The binder covers a patch on a bacterial anti-sigma factor antagonist where the end of a helix and the loop after it lie beside the N-terminal segment and its strand. The patch offers charged side chains, a histidine, several aliphatic residues and exposed backbone. The binder is a nanobody (VHH) that meets it with both CDR and framework residues.

Target sequence: MASDVTRFNIQTIDGVTIAKFIDNRILDEATIQVIGEQMYRLVDDHGLRKVVLDFESVEHLSSAALGKLINMKKKMDAAGGQLAMCSLRSELLKIFKVTKLTKVFDIHASVEKALKGF

Starting nanobody: EVQLVESGGGLVQAGGSLRLSCAASGFTVSSYPMYWYRQAPGKQRVVVASISKKGYLLYSNSVKGRFTISRDNAKNTVYLQMNSLKPEDTAVYYCARASDRPGKGVDHWGQGTQVTVSS

Predicted complex (target, then binder):
Amino acid sequence: MASDVTRFNIQTIDGVTIAKFIDNRILDEATIQVIGEQMYRLVDDHGLRKVVLDFESVEHLSSAALGKLINMKKKMDAAGGQLAMCSLRSELLKIFKVTKLTKVFDIHASVEKALKGF
Amino acid sequence: EVQLVESGGGLVQAGGSLRLSCAASGFTVSSYPMYWYRQAPGKQRVVVASISKKGYLLYSNSVKGRFTISRDNAKNTVYLQMNSLKPEDTAVYYCARASDRPGKGVDHWGQGTQVTVSS
Repeated sequence: MASDVTRFNIQTIDGVTIAKFIDNRILDEATIQVIGEQMYRLVDDHGLRKVVLDFESVEHLSSAALGKLINMKKKMDAAGGQLAMCSLRSELLKIFKVTKLTKVFDIHASVEKALKGF
Repeated sequence: EVQLVESGGGLVQAGGSLRLSCAASGFTVSSYPMYWYRQAPGKQRVVVASISKKGYLLYSNSVKGRFTISRDNAKNTVYLQMNSLKPEDTAVYYCARASDRPGKGVDHWGQGTQVTVSS
């Protein structure tokens, strides 16, 4: 049996997987790598095709973590899936706006609002 | 023909344990992501646990720490060990095989096994 500590709380709502980040700070390289790998497994290994990433607990997110999110979007698109994001704090949402990632990602204020697009 | 046959359900008191089995035929369980789903009365089917081809495990938050998914490749069988059962775990439990094709989710379901947890 493979065993590792998950970095996401998983829930299903209306056939959509809600993957809520557990970590408050996604800043250092090691943390970013582990979170990225586990996020990718949702689509690559578990075969999930309708995913919402919930940032409610995330207080800090480095620019390196944005690269992982972009790659997740690419993986979901290649798999014929749908990816949304929700609950970004205003400080983090500003980063997405400045980098123009709000044009790349489907971003919503809450899980409930994100689910309406599925 | 792909078949998934669940067994091991039943009535159990809160705090108790059950082990569900999913006997697969027509394919090799280690070649596909395998899932346990459950459906409580009046609710939609929801993910409980998954084991990937490579053996990576996924659990819903509601069962993490209490349930364990595993597989026995020699018997072509997937298991769900359910400990510390709660009345909220009452549901029909389904074994499922995930498709590896783009845009497809679960492509085969078992008939389900009833788990009832009394207070």

All structures and binding effects here are computed rather than measured, so they may be mistaken. Numbering runs sequentially along each chain and follows no antibody scheme. Target residues are always labelled as such, and all others are the binder's. Each trial edits the parent sequence, meaning the best design so far, and is compared with it.

Trial 1 makes R101Q in CDR3, where the arginine only grazes target R49. Introducing it leaves predicted affinity essentially unchanged, and it is not kept. Glutamine grazes the same residue, which suggests that the charge at this marginal contact matters little.

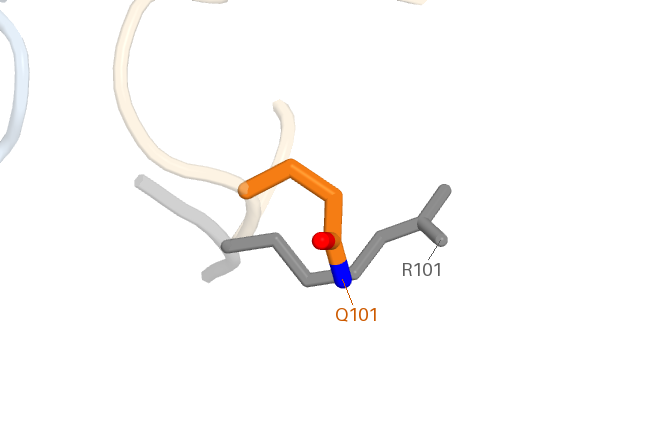
R101Q, with no target residue near enough to draw; close-ups show old side chains in gray, new ones in orange and target residues in blue. Only one of the repeated predictions is pictured each time, with dashes for its possible hydrogen bonds; the text counts only contacts that most of the models share.

Trial 2 makes Y35L/S52K/D100Q. Y35 in CDR1 hydrogen-bonds to the backbone of target H46 and rests against target H46 and L48, S52 in CDR2 touches target D45, and D100 in CDR3 has no steady partner. The variant is one to drop: it is predicted to bind far worse. No reliable binding pose emerges. Leucine cannot supply the tyrosine's hydrogen bond, though the three effects cannot be separated.

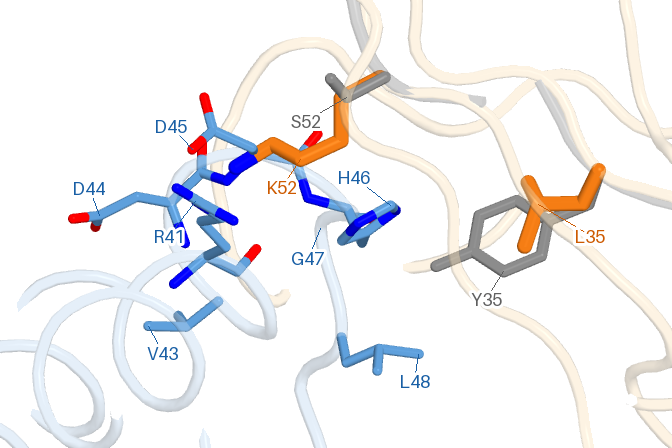
Y35L and S52K laid onto the parent's pose, near target D45, H46 and L48.

Trial 3 makes S52L alone, replacing the serine beside target D45. In the prediction, this variant looks like a far worse binder than the parent sequence. It cannot be placed confidently on the target. A bulky nonpolar side chain probably fits poorly so close to a carboxylate.

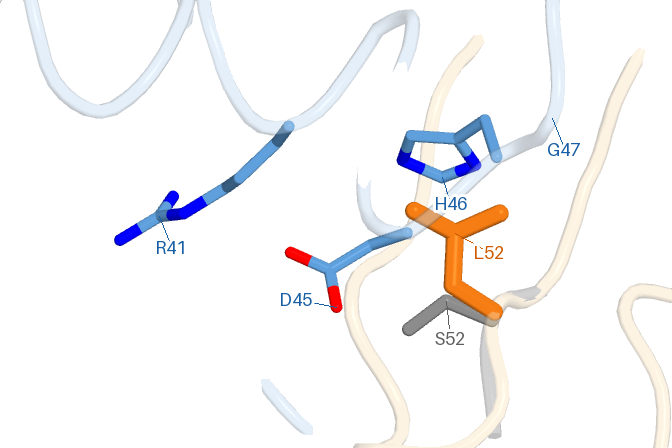
S52L laid onto the parent's pose, near target R41, D45 and H46.

Trial 4 makes D100S, at a CDR3 position with no steady target contact. It seems that this edit is favorable to predicted binding, and it is carried forward. Serine has no steady partner either, but contacts shift elsewhere. L57 gains a backbone-to-backbone hydrogen bond with target D4, Y56 also meets target D4, and S50 settles against target H46. Packing is lost between Y35 and target L48, L58 and target L42, and P102 and target A79. The benefit appears indirect, perhaps through loop shape or reduced negative charge.

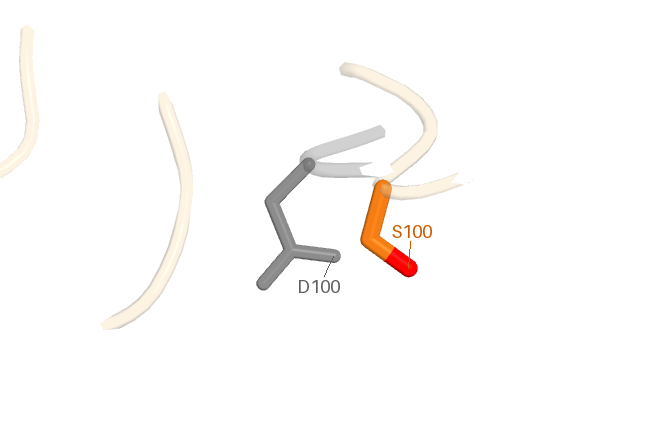
D100S, with no target residue close enough to draw.

Trial 5 makes Y56K in CDR2, where the tyrosine lies against target D4, R41 and D45. Introducing it sharply decreases predicted affinity. No dependable pose is found. Despite the two nearby acids, lysine may be a poor match because it brings a positive charge toward target R41.

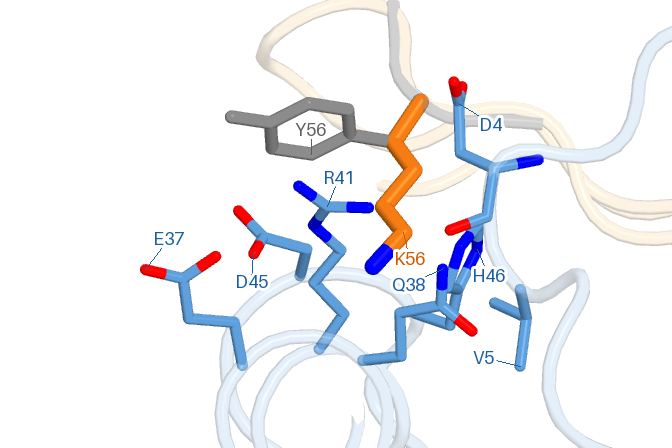
Y56K laid onto the parent's pose, near target D4, R41 and D45.

Trial 6 makes Y56L/L57T/P102G. Y56 touches target D4, R41 and D45, the L57 backbone hydrogen-bonds to target S3 and D4, and P102 brushes target A79 and G80. This variant is dropped, with far worse modelled binding. Its placement is uncertain. Swapping proline for glycine could loosen CDR3, and the other edits could disturb CDR2, but none is tested alone.

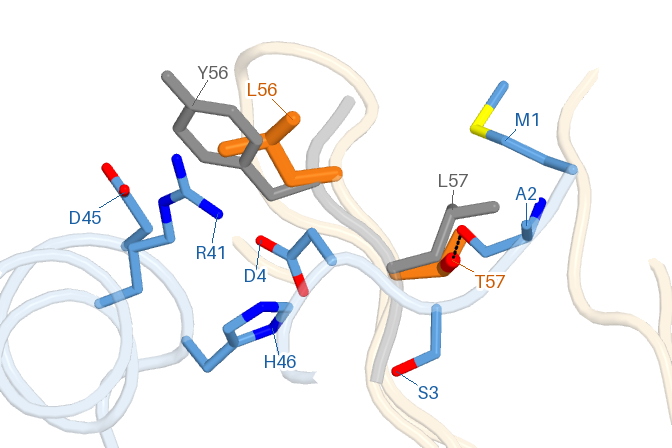
Y56L and L57T near target S3, D4, R41 and D45.

Trial 7 makes Y56S/L57I, changing the tyrosine against target D4, R41 and D45 and the leucine whose backbone bonds to target S3 and D4. As modelled, the variant looks like a much weaker binder than the parent sequence. Both new residues only skim the target, and framework Q44 loses a hydrogen bond to target D14. In this parent, CDR2 apparently fails to seat closely with the new pair.

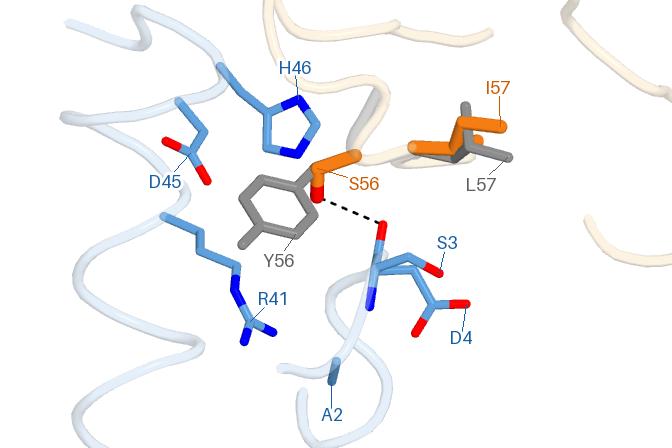
Y56S and L57I near target S3, D4, R41, D45 and H46.

Trial 8 makes Y56S/A98G, removing the same tyrosine ring along with the methyl group of a CDR3 alanine that has no steady contact. The pair seems strongly unfavorable to predicted binding. No convincing pose results. Lost packing in CDR2 and added flexibility in CDR3 may both contribute.

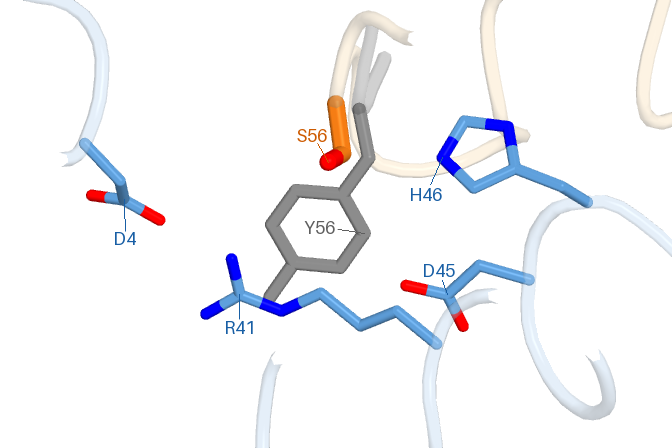
Y56S near target D4, R41, D45 and H46.

Trial 9 makes P33V/A98F/S99A. P33 in CDR1 lightly touches target D45 and H46, while A98 and S99 have no steady partners. Introducing these edits increases predicted affinity, and all three join the parent sequence. V33 rests on target H46, F98 covers target G47 and L48, and A99 makes no steady contact. K64 gains a hydrogen bond to target N9, while S50 loses its packing against target H46 and G103 its backbone bond to target A79. Added nonpolar contact around the helix end is the likely benefit, since a glycine lets a ring approach the backbone, but no single edit can be credited.

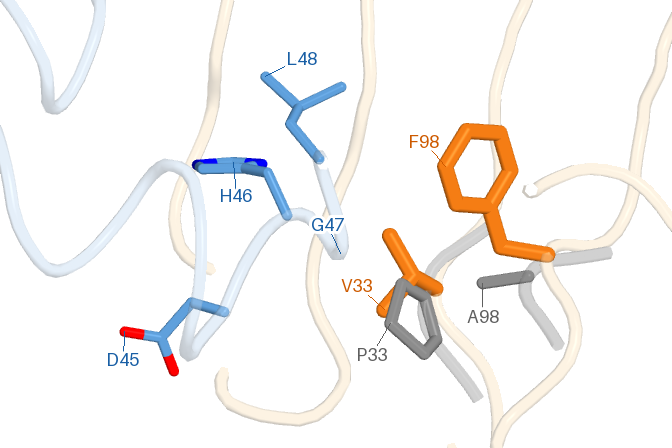
P33V and A98F near target D45, H46, G47 and L48.

Trial 10 makes S50E/Y56L/L58H in CDR2. S50 hydrogen-bonds to target H46, Y56 touches target D4, R41 and D45, and L58 lies against target V5 and H46. The variant is discarded: it is expected to bind far worse. The nanobody adopts a different pose, with none of the new residues in steady contact. Larger or more polar groups around the target histidine may be incompatible with the original fit.

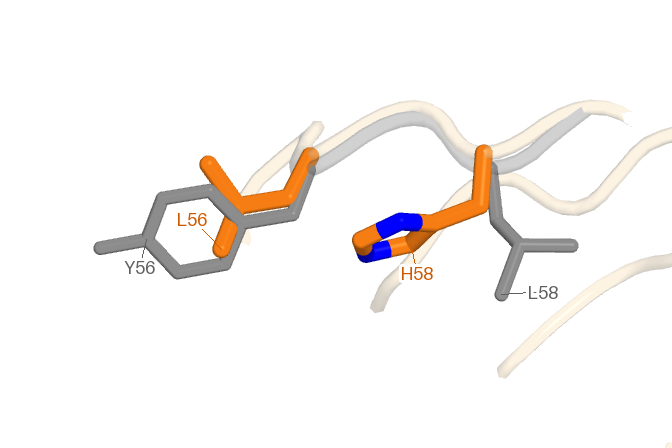
Y56L and L58H, with the old binder laid onto the new pose and no target residue near enough to draw.

Trial 11 makes F98N, replacing the ring over target G47 and L48. The variant looks like a far poorer binder than the parent sequence in the prediction. Asparagine only grazes target H46 and G47. L58 picks up target I10 and L42, but Y56 loses its packing against target D4, and L57 loses target M1 and its backbone pairing with target D4. This single edit suggests that the phenyl ring helps position the wider interface.

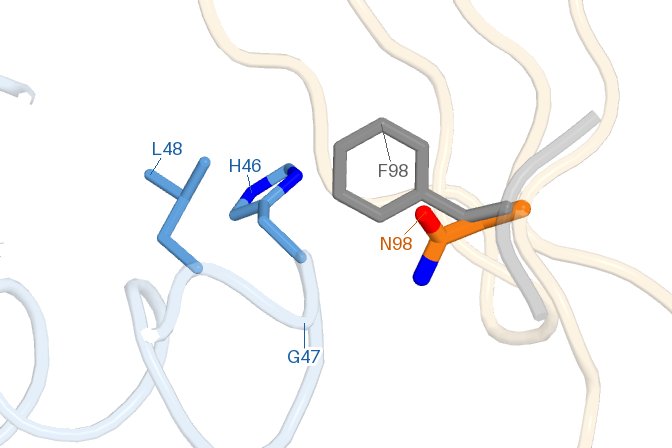
F98N near target H46, G47 and L48.

Trial 12 makes Y35W, where tyrosine bonds to the backbone of target H46 and touches target L48. Placed in the parent sequence, it seems unfavorable to computed binding. Tryptophan lies against target H46 and L48 but lacks the hydrogen bond. L58 again gains target I10 and L42, while Y56 and L57 lose contacts with target D4. A larger ring apparently cannot make up for the missing hydroxyl.

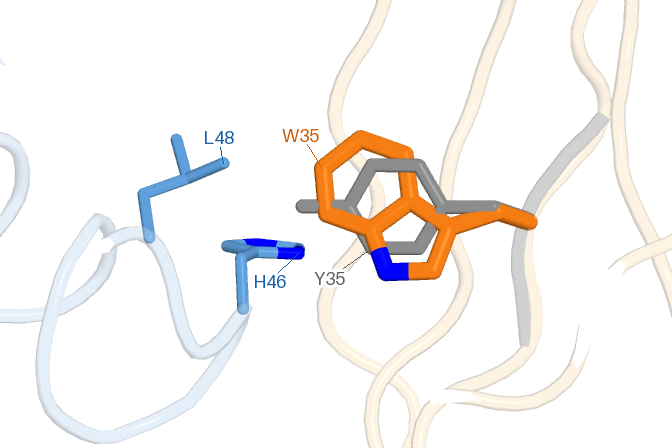
Y35W beside target H46 and L48.

Trial 13 makes S52N/K54R/F98S. S52 sits against target D45, K54 brushes it, and F98 covers target G47 and L48. Introducing the set greatly lowers predicted affinity. There is no trustworthy pose to inspect. Losing the phenyl ring is a plausible cause given trial 11, though crowding at position 52 could add to it.

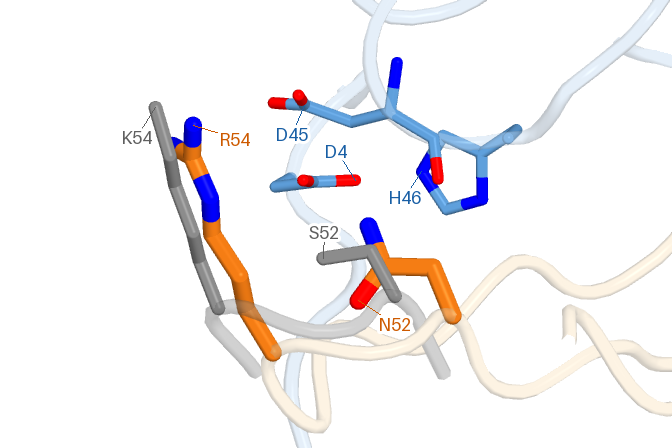
S52N and K54R near target D4, D45 and H46.

Trial 14 makes S50V/L58E/F98I. S50 bonds to target H46, L58 touches target V5 and H46, and F98 touches target G47 and L48. The variant is one to drop, with far weaker predicted binding. Its pose is unresolved. Valine has no hydroxyl, glutamate puts charge into a largely nonpolar contact, and isoleucine lacks a flat ring, so any of them could be responsible.

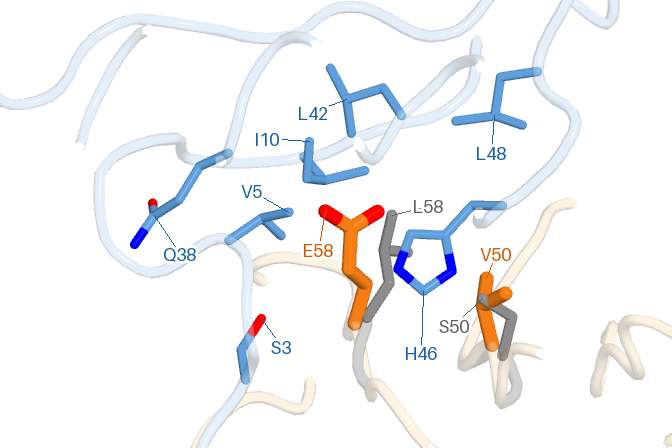
S50V and L58E laid onto the parent's pose, near target V5, I10, L42 and H46.

Trial 15 makes K54H in CDR2, where lysine has only glancing contact with target D45. The modelled variant looks like a far worse binder than the parent sequence. Histidine makes the same faint contact, so the contacts do not explain the loss. Longer-range attraction between lysine and the acid is one possibility.

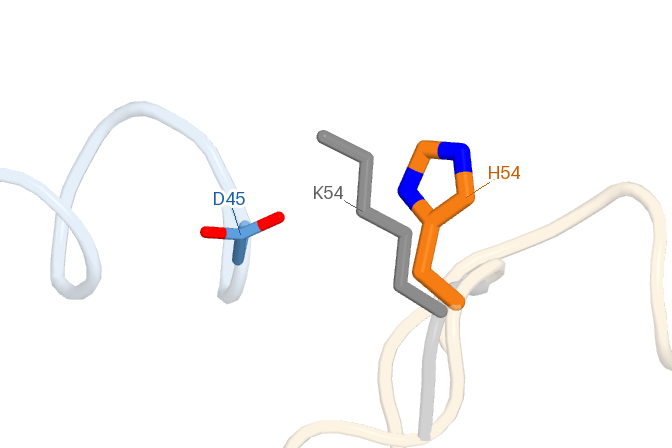
K54H beside target D45.

Trial 16 makes V33I/F98G, changing the valine on target H46 and the ring on target G47 and L48. Together they seem highly unfavorable to predicted binding. Isoleucine still meets target H46, whereas glycine has no steady contact. The missing ring is the likelier cause, although V33I is not tested separately.

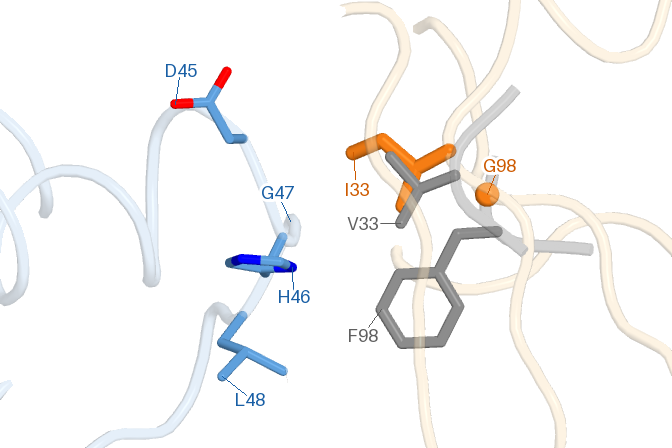
V33I and F98G near target H46, G47 and L48.

Trial 17 makes Y56S/L57I. Y56 lies against target D4, R41 and D45, while L57 touches target M1 and bonds through its backbone to target D4. Introducing the pair increases predicted affinity, and both edits are kept. S56 touches target D4 and D45 and adds a hydrogen bond to target H46. I57 keeps the backbone pairing with target D4, and it both rests against target S3 and bonds to it through the backbone. The same pair fares far worse in trial 7, whose parent lacks only P33V/A98F/S99A. Those edits may steady the nanobody enough for a short serine to reach the target histidine.

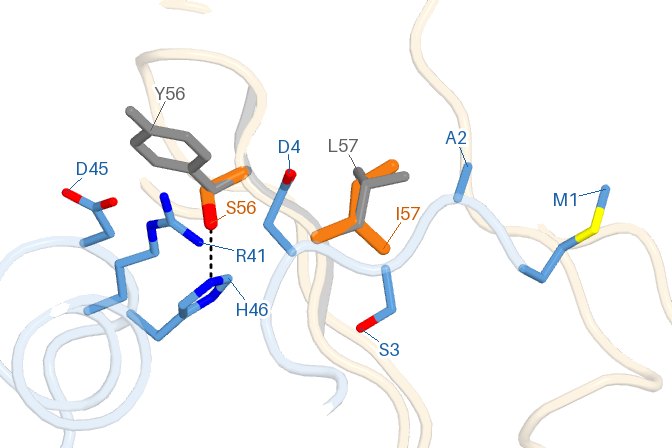
Y56S and L57I near target M1, S3, D4, D45 and H46.

Trial 18 makes L58P/F98Y. L58 now touches target V5, I10 and H46, and F98 rests on target G47. This variant is dropped, as it is predicted to bind far worse. No reliable pose is obtained. Proline may distort the backbone next to the I57 hydrogen bonds, and the effect of the added hydroxyl at position 98 cannot be separated from that.

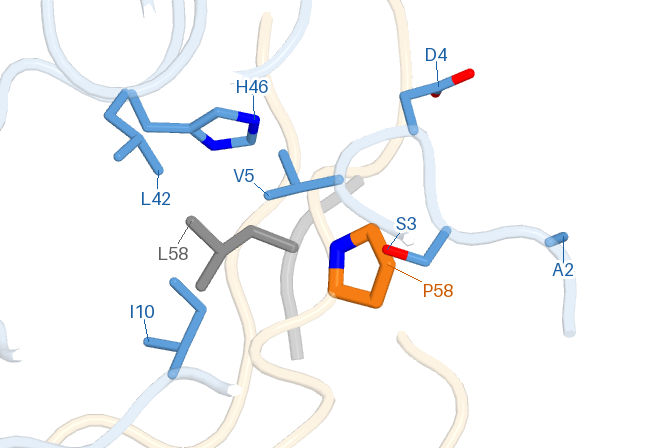
L58P laid onto the parent's pose, near target V5, I10 and H46.

Trial 19 makes S50Y/S56R/F98Y. Both serines hydrogen-bond to target H46, S56 also touches target D4 and D45, and F98 lies on target G47. By prediction, the variant looks like a much worse binder than the parent sequence. It has no well-defined placement. Two large side chains probably crowd the space the serines occupy around the target histidine, and F98Y again cannot be judged alone.

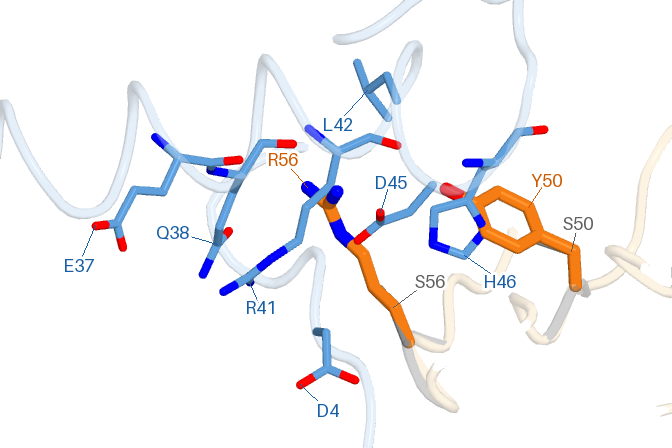
S50Y and S56R laid onto the parent's pose, near target D4, R41, D45 and H46.

The best design comes from trial 17. It carries P33V/Y56S/L57I/A98F/S99A/D100S, has a confidently modelled interface, and is predicted to bind far better than the starting nanobody.

Final sequence: EVQLVESGGGLVQAGGSLRLSCAASGFTVSSYVMYWYRQAPGKQRVVVASISKKGSILYSNSVKGRFTISRDNAKNTVYLQMNSLKPEDTAVYYCARFASRPGKGVDHWGQGTQVTVSS

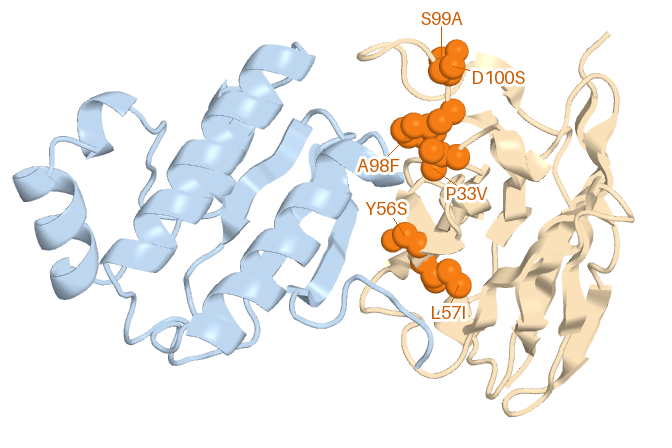
The final complex, with the target in pale blue, the binder in pale orange and side chains that differ from the start as orange spheres.

The predictions favor a binder that closely surrounds target H46. Serines at 50 and 56 hydrogen-bond to it, Y35 bonds to its backbone, and the aliphatic V33 and L58 pack against it. Next to this cluster they favor phenylalanine at 98 over target G47, a small residue at 52 against target D45, lysine rather than histidine at 54, and serine rather than aspartate at 100. The S56 and I57 pair helps only once V33, F98 and A99 are present. Along the target's N-terminal stretch, the favored design pairs the I57 backbone with target D4 and the N61 backbone with target I10, while K64 and Q44 hydrogen-bond to target N9 and D14, respectively, although those framework positions are untested.

Single edits argue against leucine at 52, lysine at 56, tryptophan at 35 and trading the ring at 98 for asparagine. Combined edits suggest, less firmly, avoiding bulky, charged or nonpolar replacements for S50, and polar residues or proline at 58.